# Side-chain substitutions in a nanobody designed against gamma-glutamyl-gamma-aminobutyrate hydrolase

A loop proline lay at the heart of the modelled site on the target, gamma-glutamyl-gamma-aminobutyrate hydrolase. Its ring offered a nonpolar surface and its backbone a hydrogen-bond acceptor, and the starting binder, a nanobody of 124 residues, used both.

Target sequence: MTAKQPLIGVPACVRSMDQMPFHVVGDKYVRAVSLGAKGIPVVFPALGDLIPLAEMIDRLDGIMLTGSPSNVHPTRYGQTPTPEAEPHDEWRDETTLPLIELALEHGVPLFAICRGYQELNVALGGTLYPRVHELEGRLDHRAPKVENMDIKYGPRHSVDLTPGGELEKILGVRRIEINSLHWQAIDQVADRLAIEAIAPDGTYEAVSVKGASTFALGVQWHPEYKVRENPASLKMFEAFGDAARQRAEARAQGRLALAV

Starting binder sequence: QVQLVESGGGMVQPGGSLRLSCAASGFTLSNYGSSWVRRAPGKGPEWVSTITSKDGKTSYADSVKGRFTISRDNAKNTLYLQMNSLKPEDTALYYCTAFTSAKDSSSYEGDVYWGQGTQVTVSS

In silico complex, binder last:
């Protein structure tokens, strides 16, 4: 008997297409929810306080925050806007930043990827570097300048996993190879976050939320890309999916108990 | 064999000093950026300091600025971390890294090397 599939919310980005705003999510993310986490992806619009986010999360079994070409607005982490921090997506910021606190408060499984990882840090009080490759002595964390997507999302460097951390528990190893497609990086880590992975140049690459009641993990790389072709990526999505299934089962049992 | 080997750790009282060494073999350290990273008991890794490949520019975590100094001796192919005014919170396993920096690479592939670490314990 197959367990009931969880509903996993994926907040959209707002992008202009033919001069009109669209609420979009990259195909790779919705596929990773379906094929990796074994959940039902539910894309929802980035409408900030125009929708009651608490009511939204009550109907969801998990939340995945995606990567994006846009950057968190610098004023969200106490910095002055600069051209190198563009482009922005303020509707997304007004949606995902408060959503993170709500998800954590209400025990909703949370998987934050790339921009989502940066949003997790900012929402909890941390800061970002706008262009990590311009800092002295750093790896170039940007995507390779190639057209082949398998090469662009292919392995770029290793990260050291925190011994005894949530990622090591999920993966069973101390070091993995990751892809790297980012301009920004965590500068100051929020106090509520534990470091889960570090690059050799000192760039923090993964975090977990201290004391979380469920799965609450952020990663700077892209485990969603062809999720079933990367064993480490698949394990992360399976752990996320397992947490979401636990929430879905608790919800269903509570509804059945109320109907009795 | 390509490796990074740390030494110079030990037990020291608060306010004391230590100098860590990281000897590279099998490659030329000055062609790479290098960092010190530390891991305190029960905590995740913390970046400490970086020195660039060629021009030797240095950077430091706020927690160690003014107390620690990273340097490299190219003739000895060795990275150093001079640690002064040590505090109990500096107690950690310290390990070094070497990596191809953004300024030295035009490709998506670069070398990454990790050391095994040397223990520093600061206690009364």
């Amino acid at each position: 008997m197959t367990a009931k599939q969880p509903l996993i919310g994926v907040p959209a980005c707002v992008r202009s297409m033919d001069q009109m705003p669209f609420h979009v999510v990259g195909d790779k993310y919705v596929r990773a929810v379906s094929l990796g986490a074994k959940g039902i992806p539910v894309v929802f619009p980035a409408l900030g306080d125009l929708i009651p986010l608490a009511e939204m999360i009550d109907r969801l079994d998990g939340i995945m925050l995606t990567g994006s070409p846009s950057n968190v607005h610098p004023t969200r982490y106490g910095q002055t806007p600069t051209p190198e921090a563009e482009p922005h997506d303020e509707w997304r910021d007004e949606t995902t930043l408060p959503l993170i606190e709500l998800a954590l408060e209400h025990g909703v499984p949370l998987f934050a990827i790339c921009r989502g990882y940066q949003e997790l840090n900012v929402a909890l009080g941390g800061t970002l570097y706008p262009r990590v490759h311009e800092l002295e002595g750093r790896l170039d964390h940007r995507a390779p300048k190639v057209e082949n997507m398998d090469i662009k999302y292919g392995p770029r460097h290793s990260v050291d996993l925190t011994p005894g951390g949530e990622l090591e528990k999920i993966l069973g190893v101390r070091r993995i190879e990751i892809n790297s497609l980012h301009w920004q990086a965590i500068d100051q880590v929020a106090d509520r976050l534990a470091i889960e992975a570090i690059a050799p140049d000192g760039t923090y690459e993964a975090v977990s939320v201290k004391g979380a009641s469920t799965f609450a993990l952020g990663v700077q790389w892209h485990p969603e890309y062809k999720v079933r072709e990367n064993p480490a990526s698949l394990k992360m999505f399976e752990a996320f999916g397992d947490a979401a299934r636990q929430r879905a089962e608790a919800r269903a049992q509570g509804r059945l108990a109320l109907a009795v | 064999q390509v490796q990074l080997v740390e030494s110079g750790g030990g037990m020291v009282q608060p306010g004391g000093s230590l100098r860590l060494s990281c000897a590279a073999s099998g490659f030329t350290l000055s062609n790479y950026g290098s960092s010190w990273v530390r891991r305190a008991p029960g905590k995740g890794p913390e970046w400490v300091s970086t020195i660039t490949s060629k021009d030797g520019k240095t950077s430091y975590a706020d927690s160690v600025k003014g107390r620690f100094t990273i340097s490299r001796d190219n003739a000895k192919n060795t990275l150093y971390l001079q640690m002064n005014s040590l505090k109990p919170e500096d107690t950690a396993l310290y390990y070094c890294t070497a990596f191809t920096s953004a300024k030295d690479s035009s490709s998506y592939e670069g070398d990454v090397y990790w050391g095994q670490g040397t223990q520093v314990t600061v206690s009364s």

This proline, the target's Pro200, was surrounded by the binder's Thr97, Phe99 and Val112, from the third complementarity-determining region (CDR3), and by the framework residue Trp114. The framework also anchored the binder to a target strand bearing Ser158 and Asp160, while CDR2 and CDR3 met the target loop running from Glu136 to Asp140.

At each step, a script made substitutions in the incumbent, the best binder so far. All structures were computed rather than measured, and each change in binding reflects how a prediction rated the variant's interface.

## 1. Phe99 to Glu

The predicted outcome of Phe99 to Glu, in CDR3, was a large loss of binding. The phenyl ring had bridged two target loops, lying against Gly137, Arg138 and Leu139 in one and Pro200 and Asp201 in the other. The variant could not be placed reliably on the target. Glutamate probably gave up that nonpolar packing while bringing a negative charge near Asp201, and phenylalanine was retained.

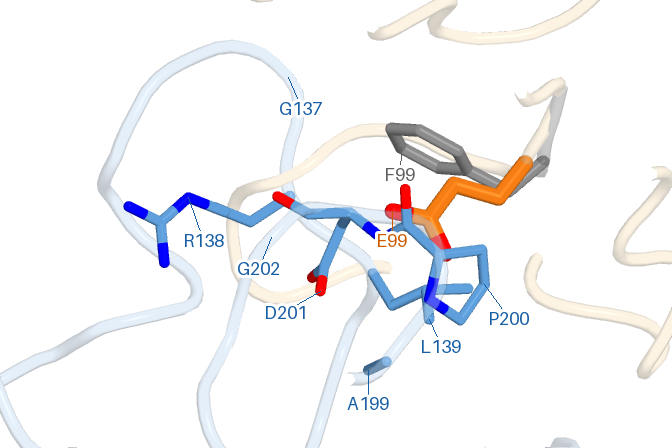
Phe99 to Glu overlaid on the incumbent's pose, with the old side chain in gray, the new one in orange and target residues, including Leu139, Pro200 and Asp201, in blue. Dashes in these pictures mark polar contacts in a single prediction; the text follows the consensus of the predictions, so the two can differ.

## 2. Phe99 to His

The Phe99 to His variant behaved in the prediction as a severely compromised binder and was set aside. No dependable pose emerged to show whether histidine could still reach the target's Leu139 and Pro200. Its ring is aromatic but smaller and more polar than that of phenylalanine, which suggested that aromatic character alone was insufficient here.

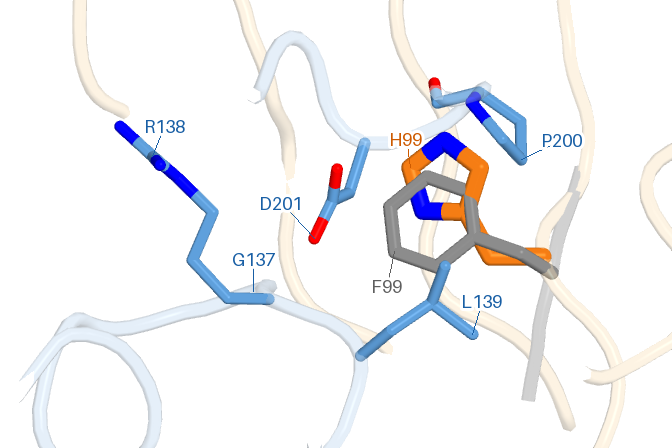
Phe99 to His overlaid on the incumbent's pose, among target residues Gly137, Arg138, Leu139, Pro200 and Asp201.

## 3. Lys57 to Asn

The binder bearing Lys57 to Asn, in CDR2, was predicted to stick to the target about as well as the incumbent. Lysine had rested against the target's Glu136, which the shorter asparagine only grazed. The binder's Asp55 also ceased to lie near the like charge of Glu136, so a small loss of packing may have been offset by reduced repulsion. Lys57 stayed.

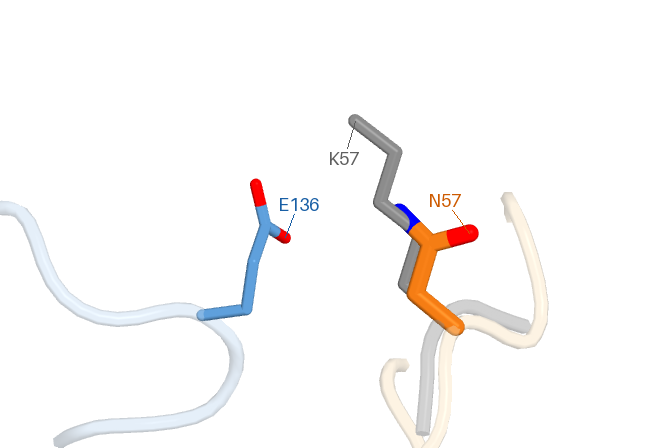
Lys57 to Asn beside the target's Glu136.

## 4. Lys103 to Ile

Once Lys103 to Ile was in the sequence, computed affinity was much lower, and the incumbent stood. This CDR3 lysine had formed a salt bridge with the target's Glu136, which isoleucine cannot make. The variant's placement was uncertain, so loss of the charge pair could not be distinguished from a possible effect of the branched, hydrophobic side chain on the loop's shape.

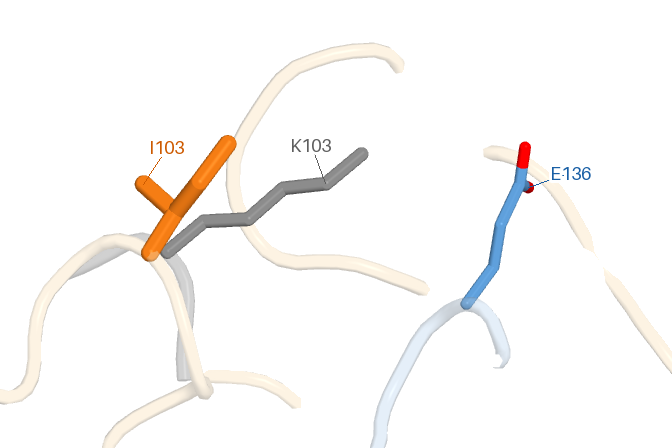
Lys103 to Ile, shown with the target's Glu136.

## 5. Thr50 to Arg

With Thr50 to Arg, in CDR2, the target was expected to be held more weakly. The compact threonine had sat against the target's Gly137, whereas the arginine variant found no convincing arrangement. Glycine allows a partner to approach the backbone closely, and there may have been too little room for a long side chain, despite the acidic target residues nearby. The substitution was discarded.

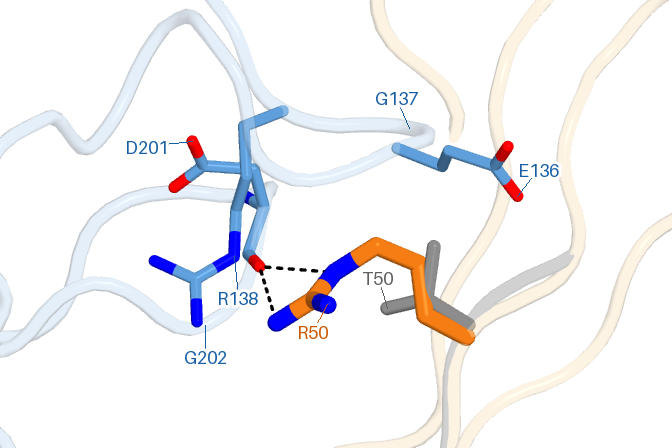
Thr50 to Arg with target residues Glu136, Gly137, Arg138, Asp201 and Gly202.

## 6. Phe99 to Tyr and Glu109 to Ile

The joint outcome of Phe99 to Tyr and Glu109 to Ile, both in CDR3, was a predicted gain in binding. Tyrosine preserved the ring's packing against the target's Leu139, Pro200 and Asp201 and added a hydrogen bond to the backbone of Gly137. Glu109 had lacked a steady partner, but isoleucine settled against the target's Pro155 and Arg156, both of which offer aliphatic surface.

Meanwhile, the binder's Tyr108 lost its packing against Arg156, and Lys103 lost its salt bridge to the target's Glu136, so that bridge appeared dispensable in this variant. The step could not apportion credit between the substitutions, and both entered the new incumbent.

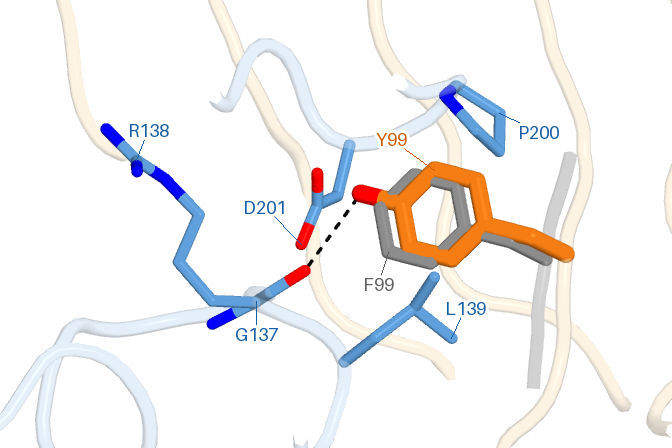
Phe99 to Tyr among target residues Gly137, Arg138, Leu139, Pro200 and Asp201.

## 7. Ser106 to Asp

The Ser106 to Asp variant was modelled as a much poorer binder and was not kept. This CDR3 serine had made no persistent contact with the target, and the variant yielded no trustworthy pose, so the contacts did not explain the result. An effect of the new charge on loop conformation was one possibility.

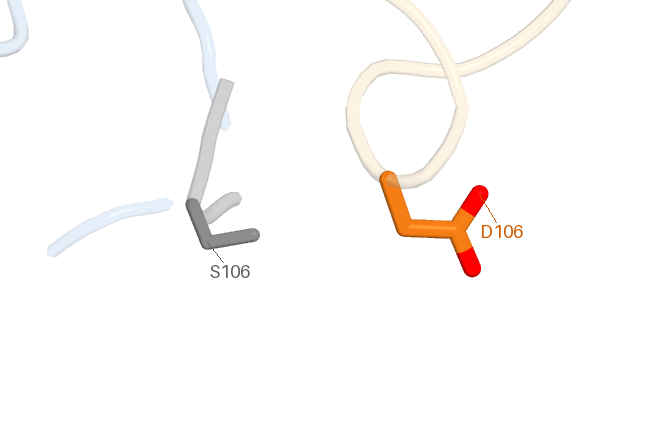
Ser106 to Asp overlaid on the incumbent's pose, with no target residue near enough to be drawn.

## 8. Thr97 to Leu

The binder carrying Thr97 to Leu, at the base of CDR3, was predicted to adhere far less well than the incumbent. Threonine had both touched the target's Pro200 and hydrogen-bonded to its backbone. Leucine has no hydroxyl and needs more room, and either difference could have accounted for the absence of a well-defined complex. Thr97 was retained.

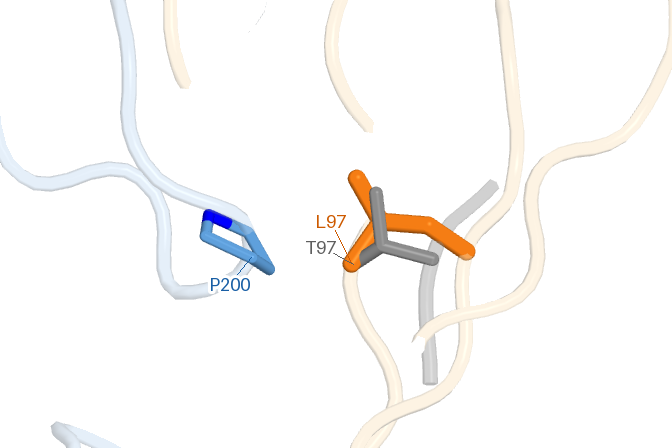
Thr97 to Leu beside the target's Pro200.

## 9. Ser101 to Asn

After Ser101 to Asn was introduced into CDR3, predicted affinity was higher. Serine had only brushed the target's Leu139 and Asp140, whereas asparagine packed against both and formed a hydrogen bond to the backbone of Asp140. The longer polar side chain apparently spanned a gap that serine could not. The variant became the incumbent, with Asn101 joining Tyr99 and Ile109.

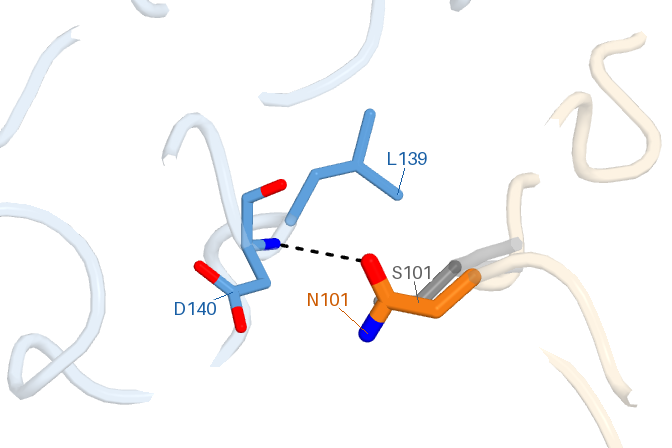
Ser101 to Asn with target residues Leu139 and Asp140.

## 10. Tyr99 to Val

Had Tyr99 to Val been adopted, the modelled hold on the target would have been far weaker. Valine still touched the target's Leu139 and Pro200 but lost both the hydrogen bond to Gly137 and the packing against Asp201. A new salt bridge between the binder's Lys57 and the target's Glu136 did not compensate. The position seemed to require the breadth of a ring as well as nonpolar character, and tyrosine remained.

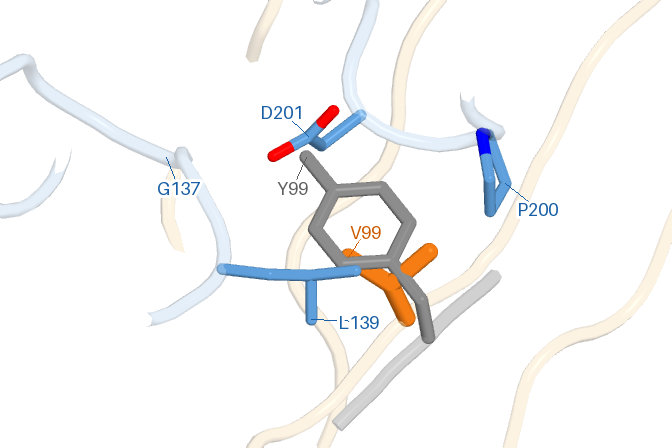
Tyr99 to Val with target residues Gly137, Leu139, Pro200 and Asp201.

## 11. Thr50 to His

The computed result of Thr50 to His was a large loss of binding, and the incumbent was unchanged. Histidine lay against the target's Gly137 as threonine had, although the binder's Lys57 lost contact with the target's Glu136. These modest differences did not explain the size of the loss. Taken with the arginine variant, the result suggested that position 50 tolerated bulk poorly.

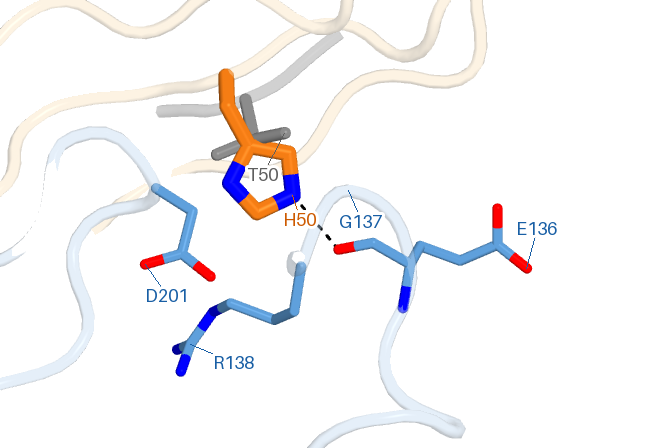
Thr50 to His with target residues Glu136, Gly137, Arg138 and Asp201.

## 12. Tyr99 to Phe

The reversion Tyr99 to Phe behaved as a binder roughly equivalent to the incumbent in predicted strength. The hydrogen bond to the target's Gly137 gave way to simple packing, and the ring kept its contacts with Leu139, Pro200 and Asp201. Elsewhere, the binder's Ser35 gained a hydrogen bond to the Pro200 backbone, and its Thr52 parted from the target's Glu136.

The ring therefore appeared to matter more than the hydroxyl. This pointed to Ile109 as the likelier source of the gain in step 6, although Asn101 had since changed the background. Tyr99 was carried forward.

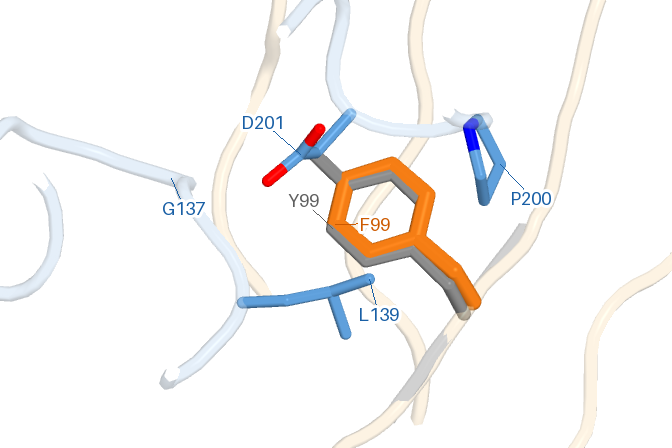
Tyr99 to Phe among target residues Gly137, Leu139, Pro200 and Asp201.

## 13. Thr97 to Leu and Tyr108 to Glu

The binder combining Thr97 to Leu with Tyr108 to Glu was expected to stick far worse than the incumbent, and neither substitution was kept. Leucine again removed the hydroxyl that bonded to the target's Pro200, while Tyr108, further along CDR3, had made only glancing contact with the target's Arg156. No reliable pose showed whether glutamate could pair with that arginine. Because Leu97 alone had already been very damaging, the effect of Glu108 remained unknown.

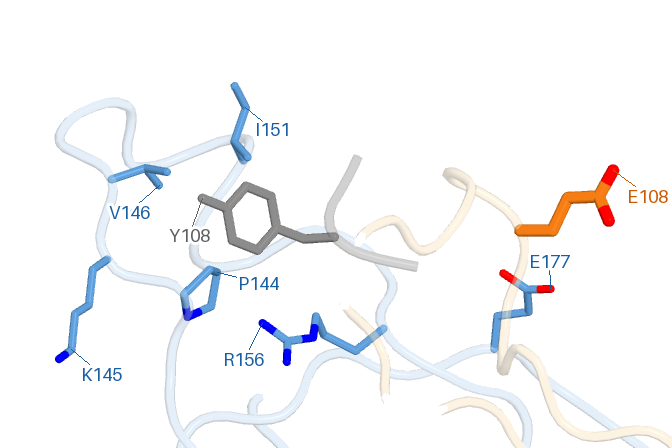
Tyr108 to Glu overlaid on the incumbent's pose, with target residues including Pro144, Ile151, Arg156 and Glu177.

## 14. Ser35 to Thr

With Ser35 to Thr in CDR1, computed affinity was essentially unchanged. Serine had scarcely reached the target's Pro200 and Asp201, whereas threonine hydrogen-bonded to the backbone of the former and rested against the latter. The added contacts brought no evident benefit, a reminder that a new hydrogen bond need not improve an interface. Ser35 stayed.

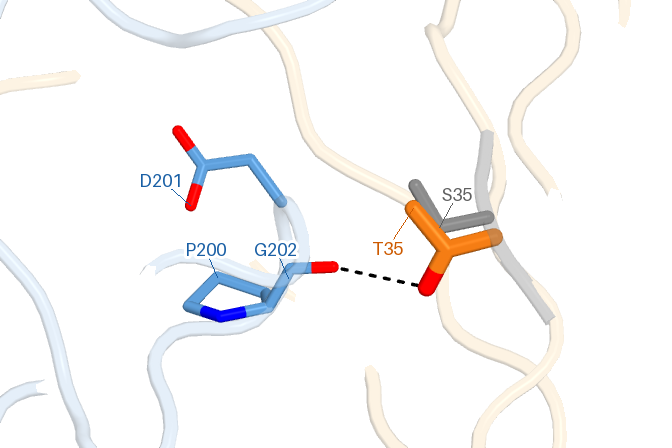
Ser35 to Thr with target residues Pro200, Asp201 and Gly202.

## 15. Gly33 to Asn

Following Gly33 to Asn, also in CDR1, the target was predicted to be held more tightly. Glycine had made no lasting contact, and asparagine supplied a side chain that reached the target's Gly137. In CDR3, Ser107 gained packing against the target's Gly154 and a hydrogen bond to the backbone of Pro155, a residue that the binder's Ile109 no longer packed against. The binder's Asp55 also came near the like-charged target Glu136.

The gain may thus have arisen from the direct contact, from the adjustment of CDR3, or from both. Asn33 was taken into the incumbent.

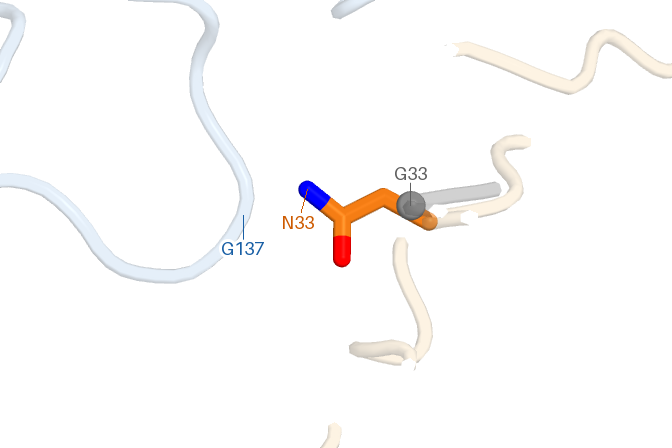
Gly33 to Asn beside the target's Gly137.

## 16. Tyr99 to Lys

The outcome of Tyr99 to Lys was a steep fall in predicted binding, and the substitution was rejected. Tyrosine had linked the target's Gly137 and Leu139 with Pro200 and Asp201, but the lysine variant had no well-determined position on the target. A flexible, charged chain presumably could not replace the flat ring, even with a charge complementary to Asp201.

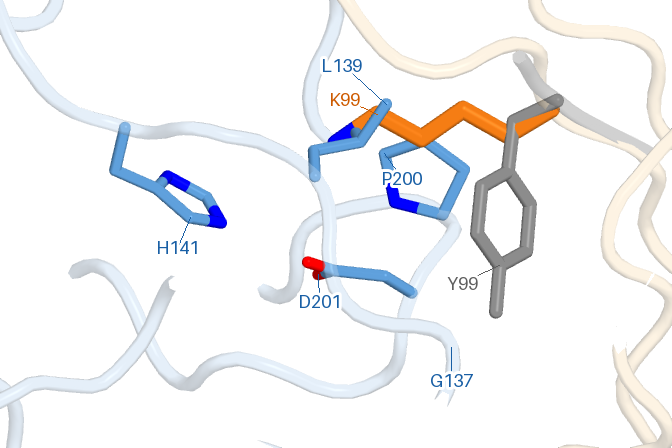
Tyr99 to Lys overlaid on the incumbent's pose, with target residues Gly137, Leu139, His141, Pro200 and Asp201.

## The final design and the preferences of the site

The best design was the incumbent from step 15, which carried Gly33 to Asn, Phe99 to Tyr, Ser101 to Asn and Glu109 to Ile. Its interface was modelled with confidence, and its predicted binding was far better than that of the starting design.

Final binder sequence: QVQLVESGGGMVQPGGSLRLSCAASGFTLSNYNSSWVRRAPGKGPEWVSTITSKDGKTSYADSVKGRFTISRDNAKNTLYLQMNSLKPEDTALYYCTAYTNAKDSSSYIGDVYWGQGTQVTVSS

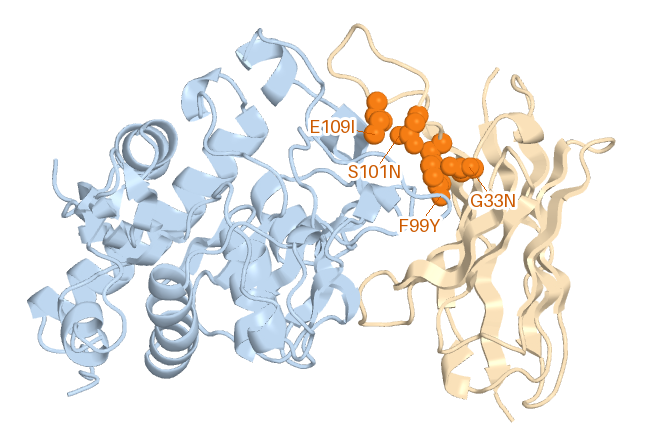
The whole final complex, with the target in pale blue, the binder in pale orange and the side chains that differ from the start as orange spheres.

The predictions favored, most clearly, a six-membered aromatic ring at binder position 99, lying between the target's Leu139 and Pro200. Phenylalanine and tyrosine served about equally. Threonine was preferred at position 97, where it bonded to the Pro200 backbone, and at position 50, close against the target's Gly137. Asparagine was favored at positions 33 and 101, where smaller residues had made little contact. In the final model, Asn101 bonded to the target backbone at Arg138 and Asp140.

Isoleucine at binder position 109 probably helped, although it was never tested alone. It ended against the target's Leu139, Asp140 and Arg156, and the binder's Ser107, Tyr108 and Ile109 formed a stretch hydrogen-bonded to Pro155 and Arg156. The framework contacts were present in both the starting and final designs but were never varied. Among them, the binder's Arg39 and Tyr95 engaged the target's Asp160, Val37 and Pro45 covered its Ile198, Trp47 lay on its Gly202, and Trp114 reached from its Ser158 to Pro200.

The predictions disfavored smaller or charged residues at binder position 99, bulky ones at 50, leucine at 97 and, for less evident reasons, isoleucine at 103 and aspartate at 106. Introducing positive charge near the target's acidic residues did not help at either 50 or 99. Overall, they favored preserving the close fit around the target's Pro200 while extending modest side chains toward the neighboring target backbone.